# A nanobody against the helix and strand face of PurS

A glutamine projects from a helix at the heart of this site, with charged side chains around it and a beta strand alongside. The target is PurS, a subunit of phosphoribosylformylglycinamidine synthase from a Thermoplasmata archaeon.

Target sequence: MDPTQRTVRIEVRVSLKPGVMDAEAESVEKALGLLAISPTPVVQTARIYDLEFSGVTVEEARRLAQEAVDRLLANPVVHRVSVRADPG

Starting nanobody: QVQLVESGGGSVQAGGSLRLSCAASGYTFDVNAFGWFRQAPGKEREGVAALRRFIGKTYYADSVKGRFTVSLDNAKNTVYLQMNSLKPEDTALYYCAASEWLGNNLLEPDEYEYWGQGTQVTVSA

Co-folded model of the target and the binder:
Amino acid sequence: MDPTQRTVRIEVRVSLKPGVMDAEAESVEKALGLLAISPTPVVQTARIYDLEFSGVTVEEARRLAQEAVDRLLANPVVHRVSVRADPG
Amino acid sequence: QVQLVESGGGSVQAGGSLRLSCAASGYTFDVNAFGWFRQAPGKEREGVAALRRFIGKTYYADSVKGRFTVSLDNAKNTVYLQMNSLKPEDTALYYCAASEWLGNNLLEPDEYEYWGQGTQVTVSA
């Protein structure tokens, strides 16, 4: 059994739901406009958690990552979340 | 791109049962949720049942709790809706939906990016 083949990386991206104000993003848009970055982009922010699991399958890692989202990493009232595996 | 194809619809008398299937194909690797929705003529599409993939949590509209069961066969990329004790008010076009996103209300259509074409369920009195 090869321990290195049991390392699984999961990306958890936590962003604000559509319609929730992203004040940091709005400040960045304004600043880019003042810097004459044109056309000025629409900005969205997100928090990325890179989770590295050892000794589990990809399916188990995805399940554990979703449990971490539910219990810690996101507030479901204001966040939307994607959970993606690194295919390796 | 995820493609969804529903099947198993048909006509049944009240009290009967049907099992709907939804075959998912394409890039399903990062799909995190599946949902079943229905739309009767002249009404808005409403959530019926949903399942979070991998963690296995399920959600049901109050009107179907105890009668409908959603399940997933990961190996076949197929979602099922077992519908028991059917009533005439269950008559509708039933849609399967899928999402790469997780939100707080998986019975809301806005949570889903991918949709099937629907399968008709008709329940006669």

Nothing here is measured: structures are predicted, and each change is judged by how a model rates the interface. Numbering is sequential along each chain and follows no antibody scheme.

At the start, the binder's CDR2 meets that glutamine, target Gln66, and its helix. CDR1 reaches target Arg62 and Val83, while CDR3 follows the target strand from Arg80 to Arg84. Every candidate alters the binder, beginning from the best design so far, called the parent sequence.

## Candidate 1

Changing Glu100 to Asp and Asn104 to Ala is predicted to weaken binding greatly. In the parent's CDR3, Glu100 forms a salt bridge with target Arg84 and Asn104 hydrogen-bonds to target Lys17. The candidate has no reliable placement. A shorter acid may fall short, and alanine's side chain cannot hydrogen-bond.

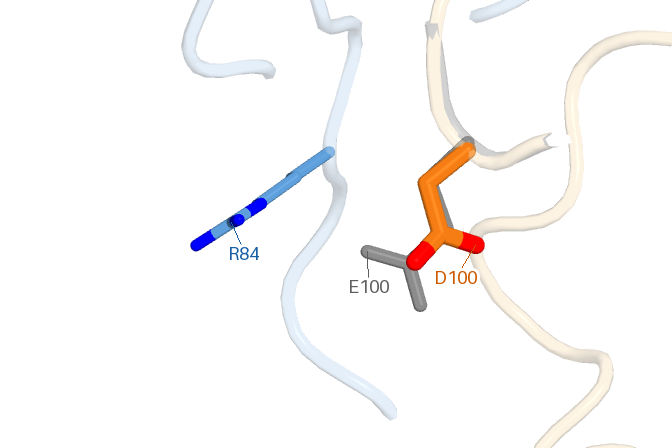
Glu100 to Asp near target Arg84, with the old side chain gray, the new one orange and the target blue. In every panel, a dashed line is a polar contact in that particular model; the text follows the consensus of the predictions, so the two can differ.

## Candidate 2

With Ile55 to Asn and Trp101 to His, the candidate ranks far lower. Ile55 in CDR2 ordinarily rests against target Arg63, Gln66 and Glu67, while Trp101 covers target Arg80, Val81 and Ser82. Both replacements offer less nonpolar surface, which may be why the binding mode becomes uncertain.

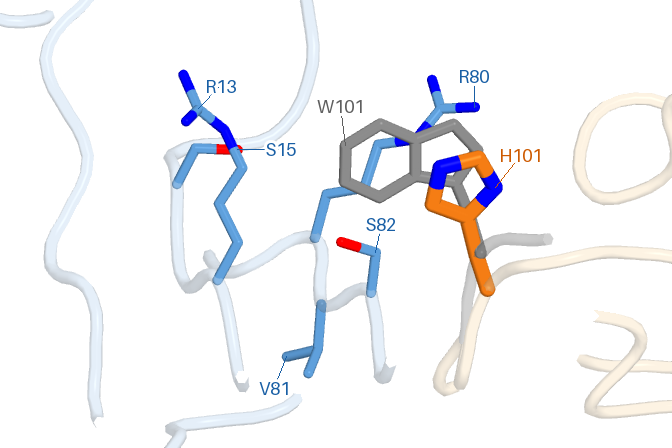
Trp101 to His beside target Arg80, Val81 and Ser82.

## Candidate 3

Thr28 to Ile with Asn104 to Asp is predicted to strengthen binding. Position 104 stays against target Pro76, and its hydrogen bond to target Lys17 becomes a salt bridge. Position 28 in CDR1 makes no consistent contact either way, so charge pairing is the likelier cause, though it is not isolated. Both changes enter the parent sequence.

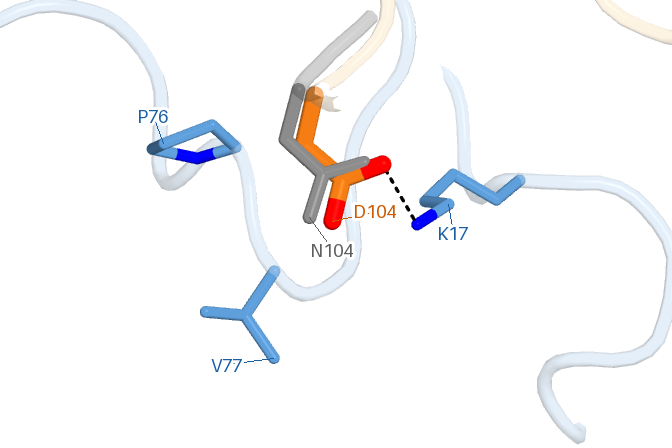
Asn104 to Asp beside target Lys17, Pro76 and Val77.

## Candidate 4

Leu102 to Ser and Gly103 to Thr together rank far below the parent sequence. Leu102 ties CDR3 to both helix and strand, leaning on target Gln66 and pairing its backbone with that of target Val81. Gly103 only grazes target His79. The new complex is poorly defined, perhaps because serine lacks the bulk to seat the loop.

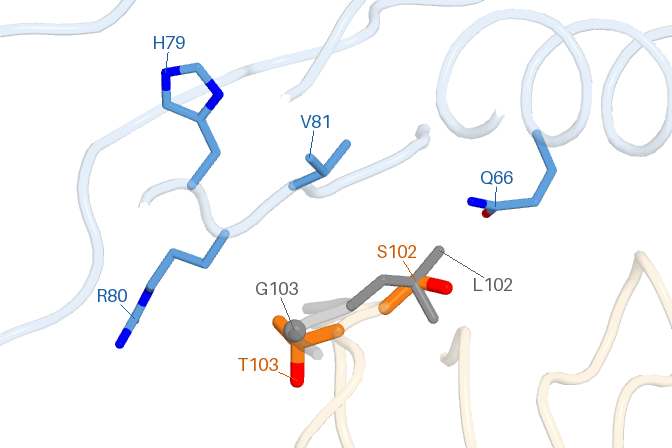
Leu102 to Ser and Gly103 to Thr near target Gln66, His79 and Val81.

## Candidate 5

Combining Ile55 to Thr with Leu102 to Asp is predicted to diminish binding sharply. Both original side chains lie against target Gln66, and without them no dependable arrangement emerges. The changes plausibly strip nonpolar cover from the glutamine and put a charge where water has little access.

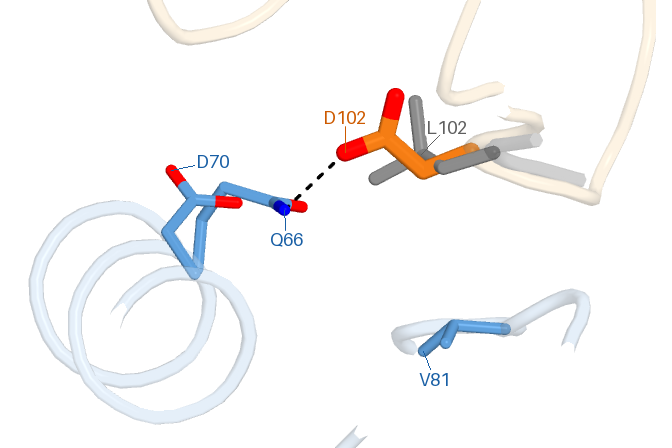
Leu102 to Asp near target Gln66, Asp70 and Val81.

## Candidate 6

The candidate carrying Phe29 to Glu and Ile55 to Thr ranks much lower. In the parent, Phe29 of CDR1 touches target Arg62, Ala85 and Pro87, and Ile55 touches target Arg63 and Gln66. The new contacts cannot be read with confidence, and lost packing at either position could be responsible.

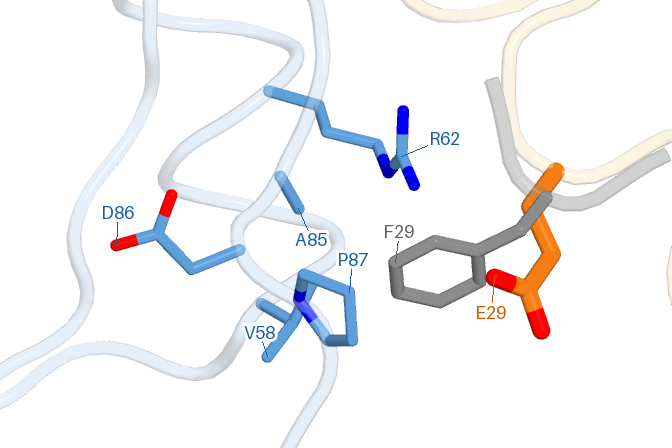
Phe29 to Glu near target Arg62, Ala85 and Pro87.

## Candidate 7

Changing Ala33 to Val and Leu106 to Tyr is predicted to boost binding. Neither position, in CDR1 and CDR3 respectively, holds a lasting contact with the target before or after, so the contacts do not explain the gain. Both changes are carried forward.

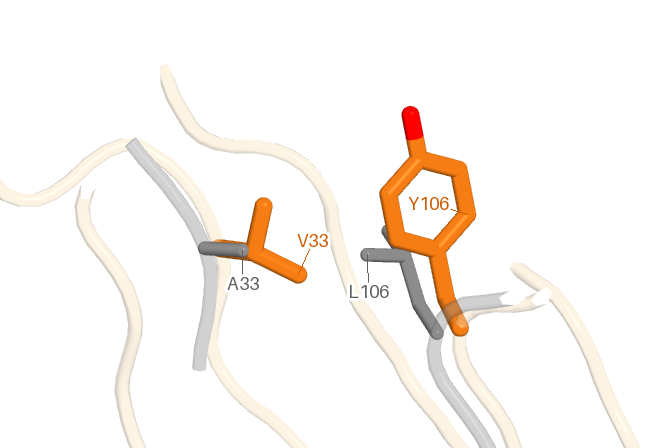
Ala33 to Val and Leu106 to Tyr, with no target residue close enough to draw.

## Candidate 8

Phe54 to Thr paired with Asp104 to Lys ranks far lower. Thr54 gains a hydrogen bond to target Gln66 but loses the ring's contact with target Glu59, and binder Arg53 and Ile55 lose helix contacts too. Lys104 still meets target Pro76, but the salt bridge to target Lys17 gives way to probable repulsion. New contacts from binder Asn32 and Trp101 do not compensate.

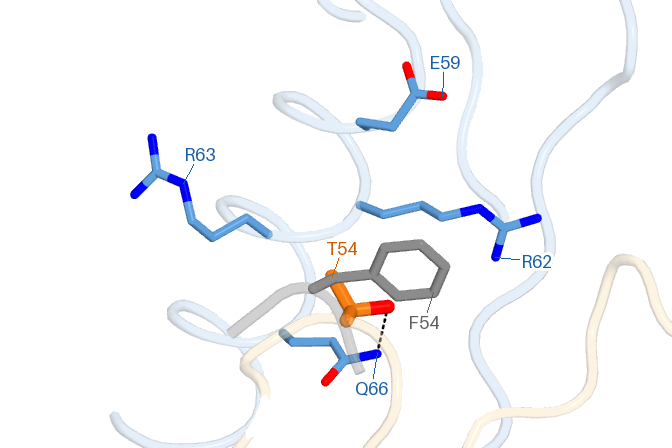
Phe54 to Thr beside target Glu59, Arg62, Arg63 and Gln66.

## Candidate 9

Arg52 to Asn and Ile55 to Thr are predicted to weaken binding severely. The parent's Arg52, in CDR2, hydrogen-bonds to target Gln66 and forms a salt bridge with target Asp70. Short, neutral asparagine cannot do the same, and threonine probably covers less of the helix than isoleucine. The binder's position is left unresolved.

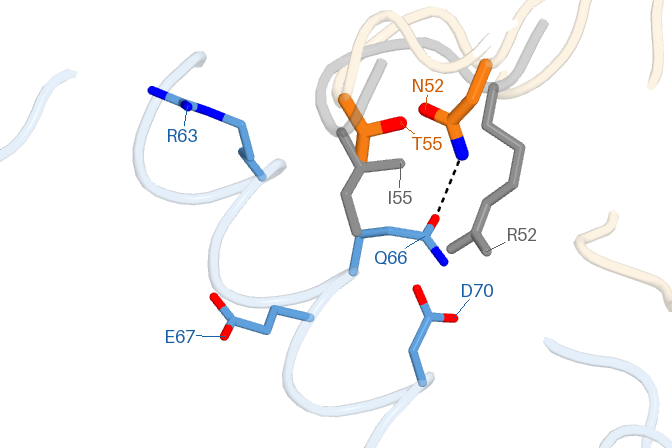
Arg52 to Asn and Ile55 to Thr near target Arg63, Gln66, Glu67 and Asp70.

## Candidate 10

With Trp101 to Tyr and Gly103 to Trp, the ranking is essentially unchanged, and the parent sequence stays. Tyr101 keeps contact with target Arg80 and Ser82 while losing Val81, suggesting that another large aromatic ring can serve. Despite its size, Trp103 merely brushes target Lys17, Pro76 and His79.

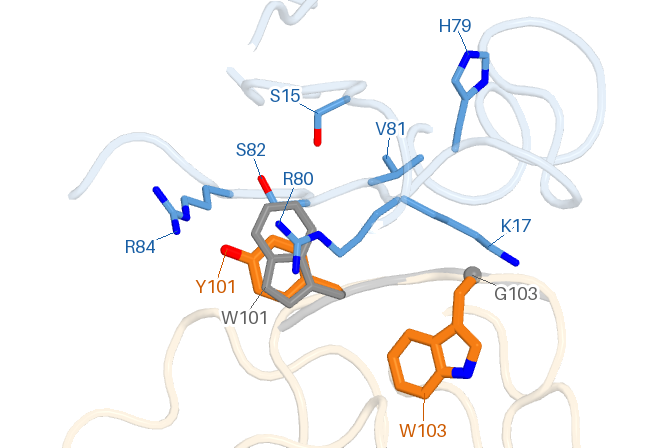
Trp101 to Tyr and Gly103 to Trp near target Lys17, His79, Arg80 and Ser82.

## Candidate 11

Asn32 to Pro together with Phe54 to Gly ranks much lower. Asn32 in CDR1 normally hydrogen-bonds to the backbone of target Val83, and Phe54 lies across target Glu59, Arg62 and Arg63. The changes remove an amide and a ring and may also reshape both loops. No convincing complex is predicted.

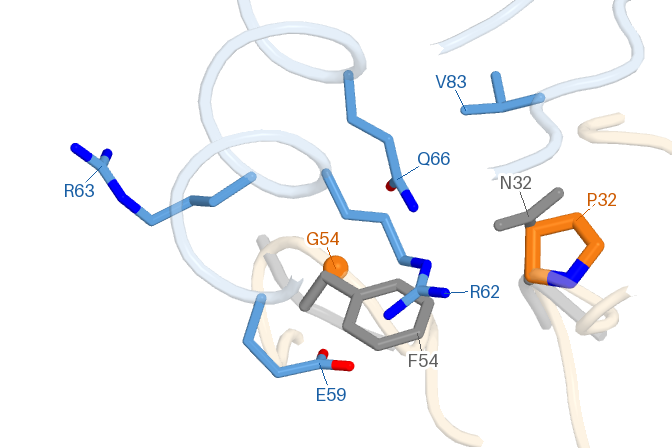
Asn32 to Pro and Phe54 to Gly near target Glu59, Arg62, Arg63 and Val83.

## Candidate 12

Changing Arg52 to Ser and Ile55 to Asp is predicted to diminish binding greatly. Serine cannot supply arginine's salt bridge to target Asp70, and aspartate puts an acid where isoleucine meets target Glu67. Repulsion from this acidic stretch is a reasonable inference, although the candidate's placement is unreliable.

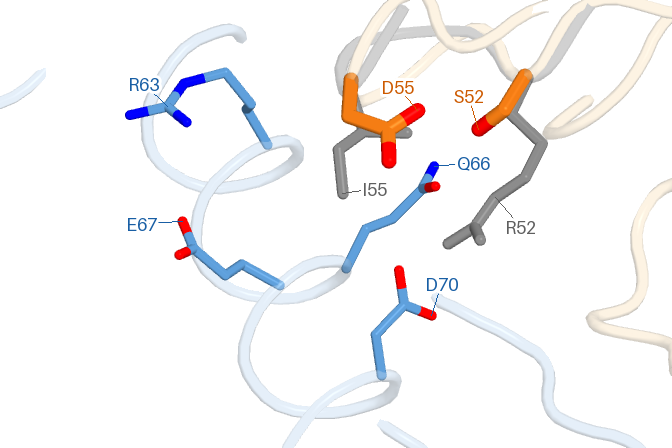
Arg52 to Ser and Ile55 to Asp, laid onto the parent's pose, near target Gln66, Glu67 and Asp70.

## Candidate 13

Arg52 to Leu plus Glu100 to Tyr leaves the candidate ranked far lower. The parent's salt bridges to target Asp70 and Arg84 both lose their charged binder partner, and the model finds no settled orientation. Neutral bulk appears to be a poor substitute at one or both positions.

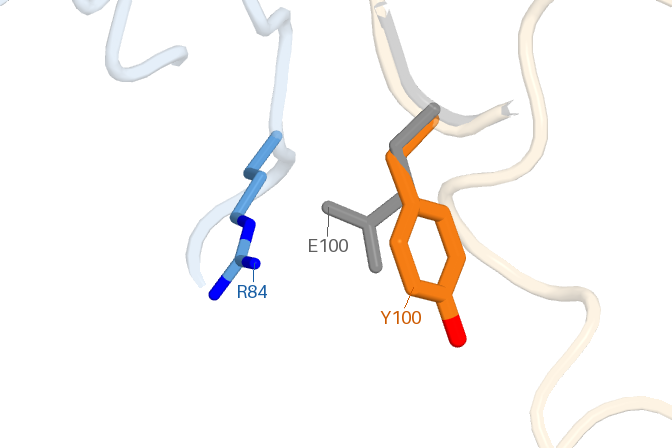
Glu100 to Tyr near target Arg84.

## Candidate 14

Phe54 to Tyr with Trp101 to Tyr ranks about level with the parent sequence, which is retained. Tyr54 meets target Glu59, Arg62 and Arg63 as phenylalanine does, and Tyr101 again holds target Arg80 and Ser82. Binder Phe29 and Ile55 shed some packing, but keeping both rings seems to preserve enough of the interface.

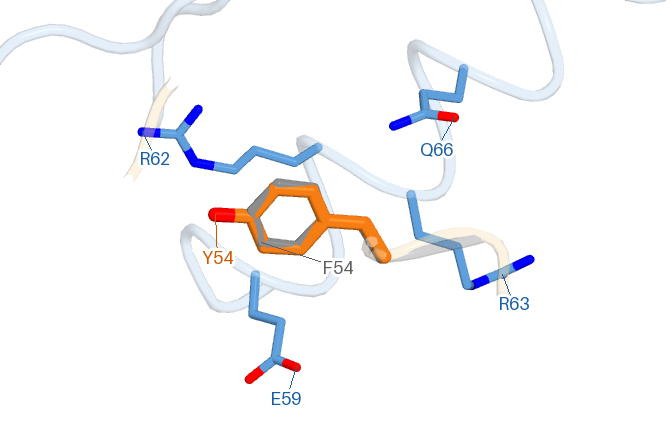
Phe54 to Tyr beside target Glu59, Arg62, Arg63 and Gln66.

## Candidate 15

Phe29 to Glu and Gly103 to Thr are predicted to strengthen binding, and both join the parent sequence. Glu29 gives up the ring's packing but keeps its backbone hydrogen bond to target Arg62. Thr103 skims target Lys17, and binder Glu100 gains contact with target Ser82. An acid may suit the nearby arginine, though no new salt bridge appears.

Both changes appeared earlier in a different parent, so the losses in candidates 4 and 6 now point toward Leu102 to Ser and Ile55 to Thr.

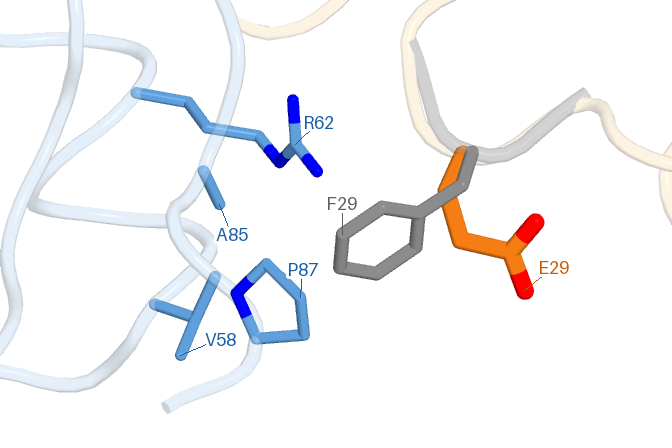
Phe29 to Glu near target Val58, Arg62, Ala85 and Pro87.

## Candidate 16

With Asp30 to Glu and Glu100 to Arg, the candidate ranks lower. Position 30 in CDR1 switches its salt bridge from target Arg62 to Arg84 and loses a hydrogen bond to the backbone of target Ala85. Arg100 still touches target Ser82 but cannot pair with Arg84. Giving each target arginine its own acid seems preferable.

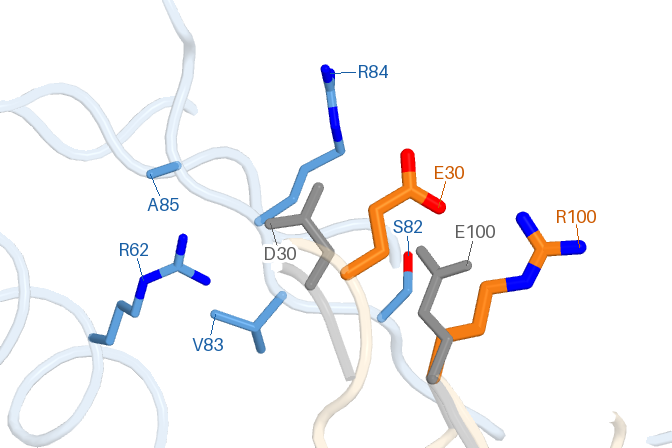
Asp30 to Glu and Glu100 to Arg near target Arg62, Ser82, Arg84 and Ala85.

## Candidate 17

Ile55 to Thr alongside Trp101 to His is predicted to weaken binding sharply. Thr55 keeps target Gln66 but loses Glu67, and His101 loses target Val81. Binder Arg53 and Glu100 also let go of target Gln66 and Ser82, respectively. Since Tyr101 gives up Val81 without evident cost, looser helix packing or histidine's smaller ring is a likelier explanation.

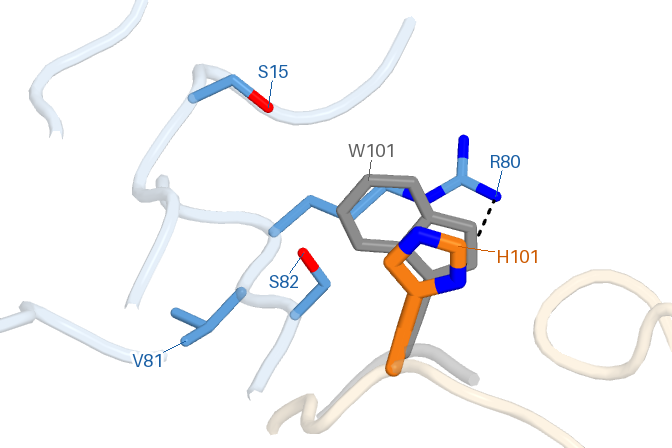
Trp101 to His near target Ser15, Arg80, Val81 and Ser82.

## Candidate 18

Ile55 to Met and Leu102 to Tyr rank far below the parent sequence. There, Ile55 fits against target Gln66 and Glu67, and Leu102 sits between target Gln66 and Val81. Both replacements are largely nonpolar, yet the binder cannot be placed reliably, suggesting that shape matters too.

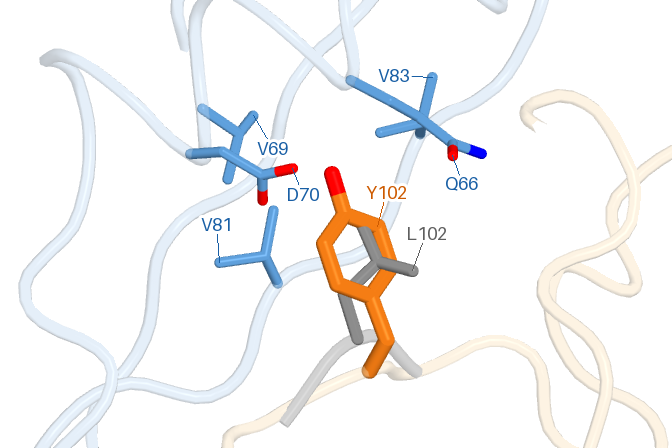
Leu102 to Tyr among target Gln66, Val69, Asp70, Val81 and Val83.

## Candidate 19

Changing Arg53 to Lys and Phe54 to Tyr is predicted to diminish binding. Position 53 loses its backbone hydrogen bond to target Gln66, position 54 loses target Arg63, and binder Ile55 loses target Glu67. Tyr54 is tolerated in candidate 14, so lysine, or the combination, may shift CDR2.

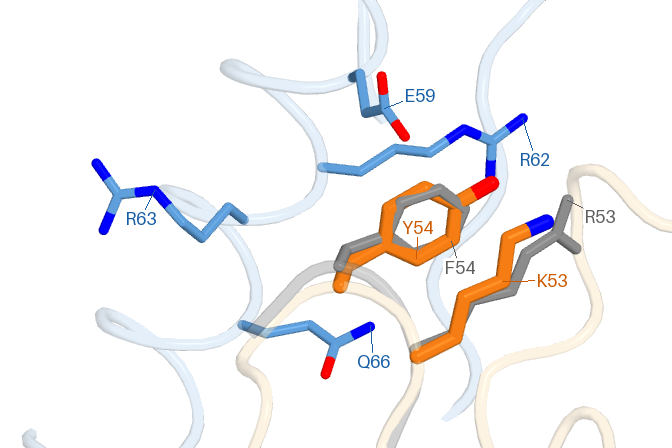
Arg53 to Lys and Phe54 to Tyr beside target Glu59, Arg62, Arg63 and Gln66.

## The final design and what the target wants

Candidate 15 is the best overall and ranks far higher than the start. It carries Thr28 to Ile, Phe29 to Glu, Ala33 to Val, Gly103 to Thr, Asn104 to Asp and Leu106 to Tyr, and its interface is predicted with confidence.

Final sequence: QVQLVESGGGSVQAGGSLRLSCAASGYIEDVNVFGWFRQAPGKEREGVAALRRFIGKTYYADSVKGRFTVSLDNAKNTVYLQMNSLKPEDTALYYCAASEWLTDNYLEPDEYEYWGQGTQVTVSA

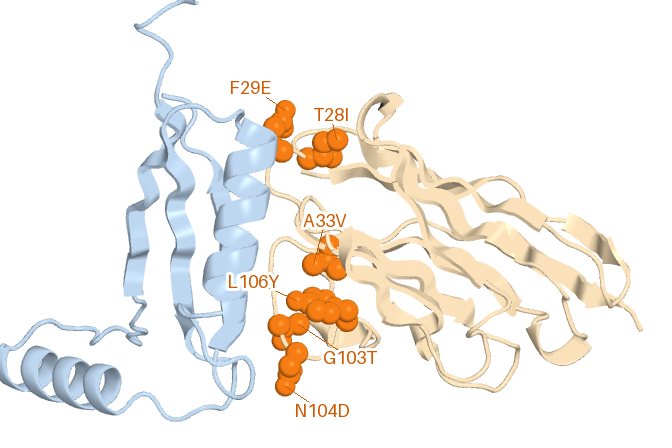
The final complex, with the target pale blue, the binder pale orange and side chains that differ from the start as orange spheres.

The predictions favor branched, nonpolar side chains around target Gln66, supplied by binder Ile55 and Leu102, with the backbone of Leu102 paired to target Val81. They also favor aromatic rings on the binder: Phe or perhaps Tyr at 54 over the helix, and Trp or Tyr at 101 over the strand.

Around this core, the preferred designs match charges. Binder Asp30, Glu100 and Asp104 face target Arg62, Arg84 and Lys17, respectively, while binder Arg52 and Lys57 face target Asp70. Binder Asn32 and Arg53 add hydrogen bonds, and position 103 accepts varied side chains.

Because the changes come in pairs, each single-position preference remains an inference. With that limit, the predictions favor avoiding polar or differently shaped residues at binder positions 55 and 102, smaller replacements such as Thr or Gly at 54 and His at 101, and any removal or reversal of the paired charges.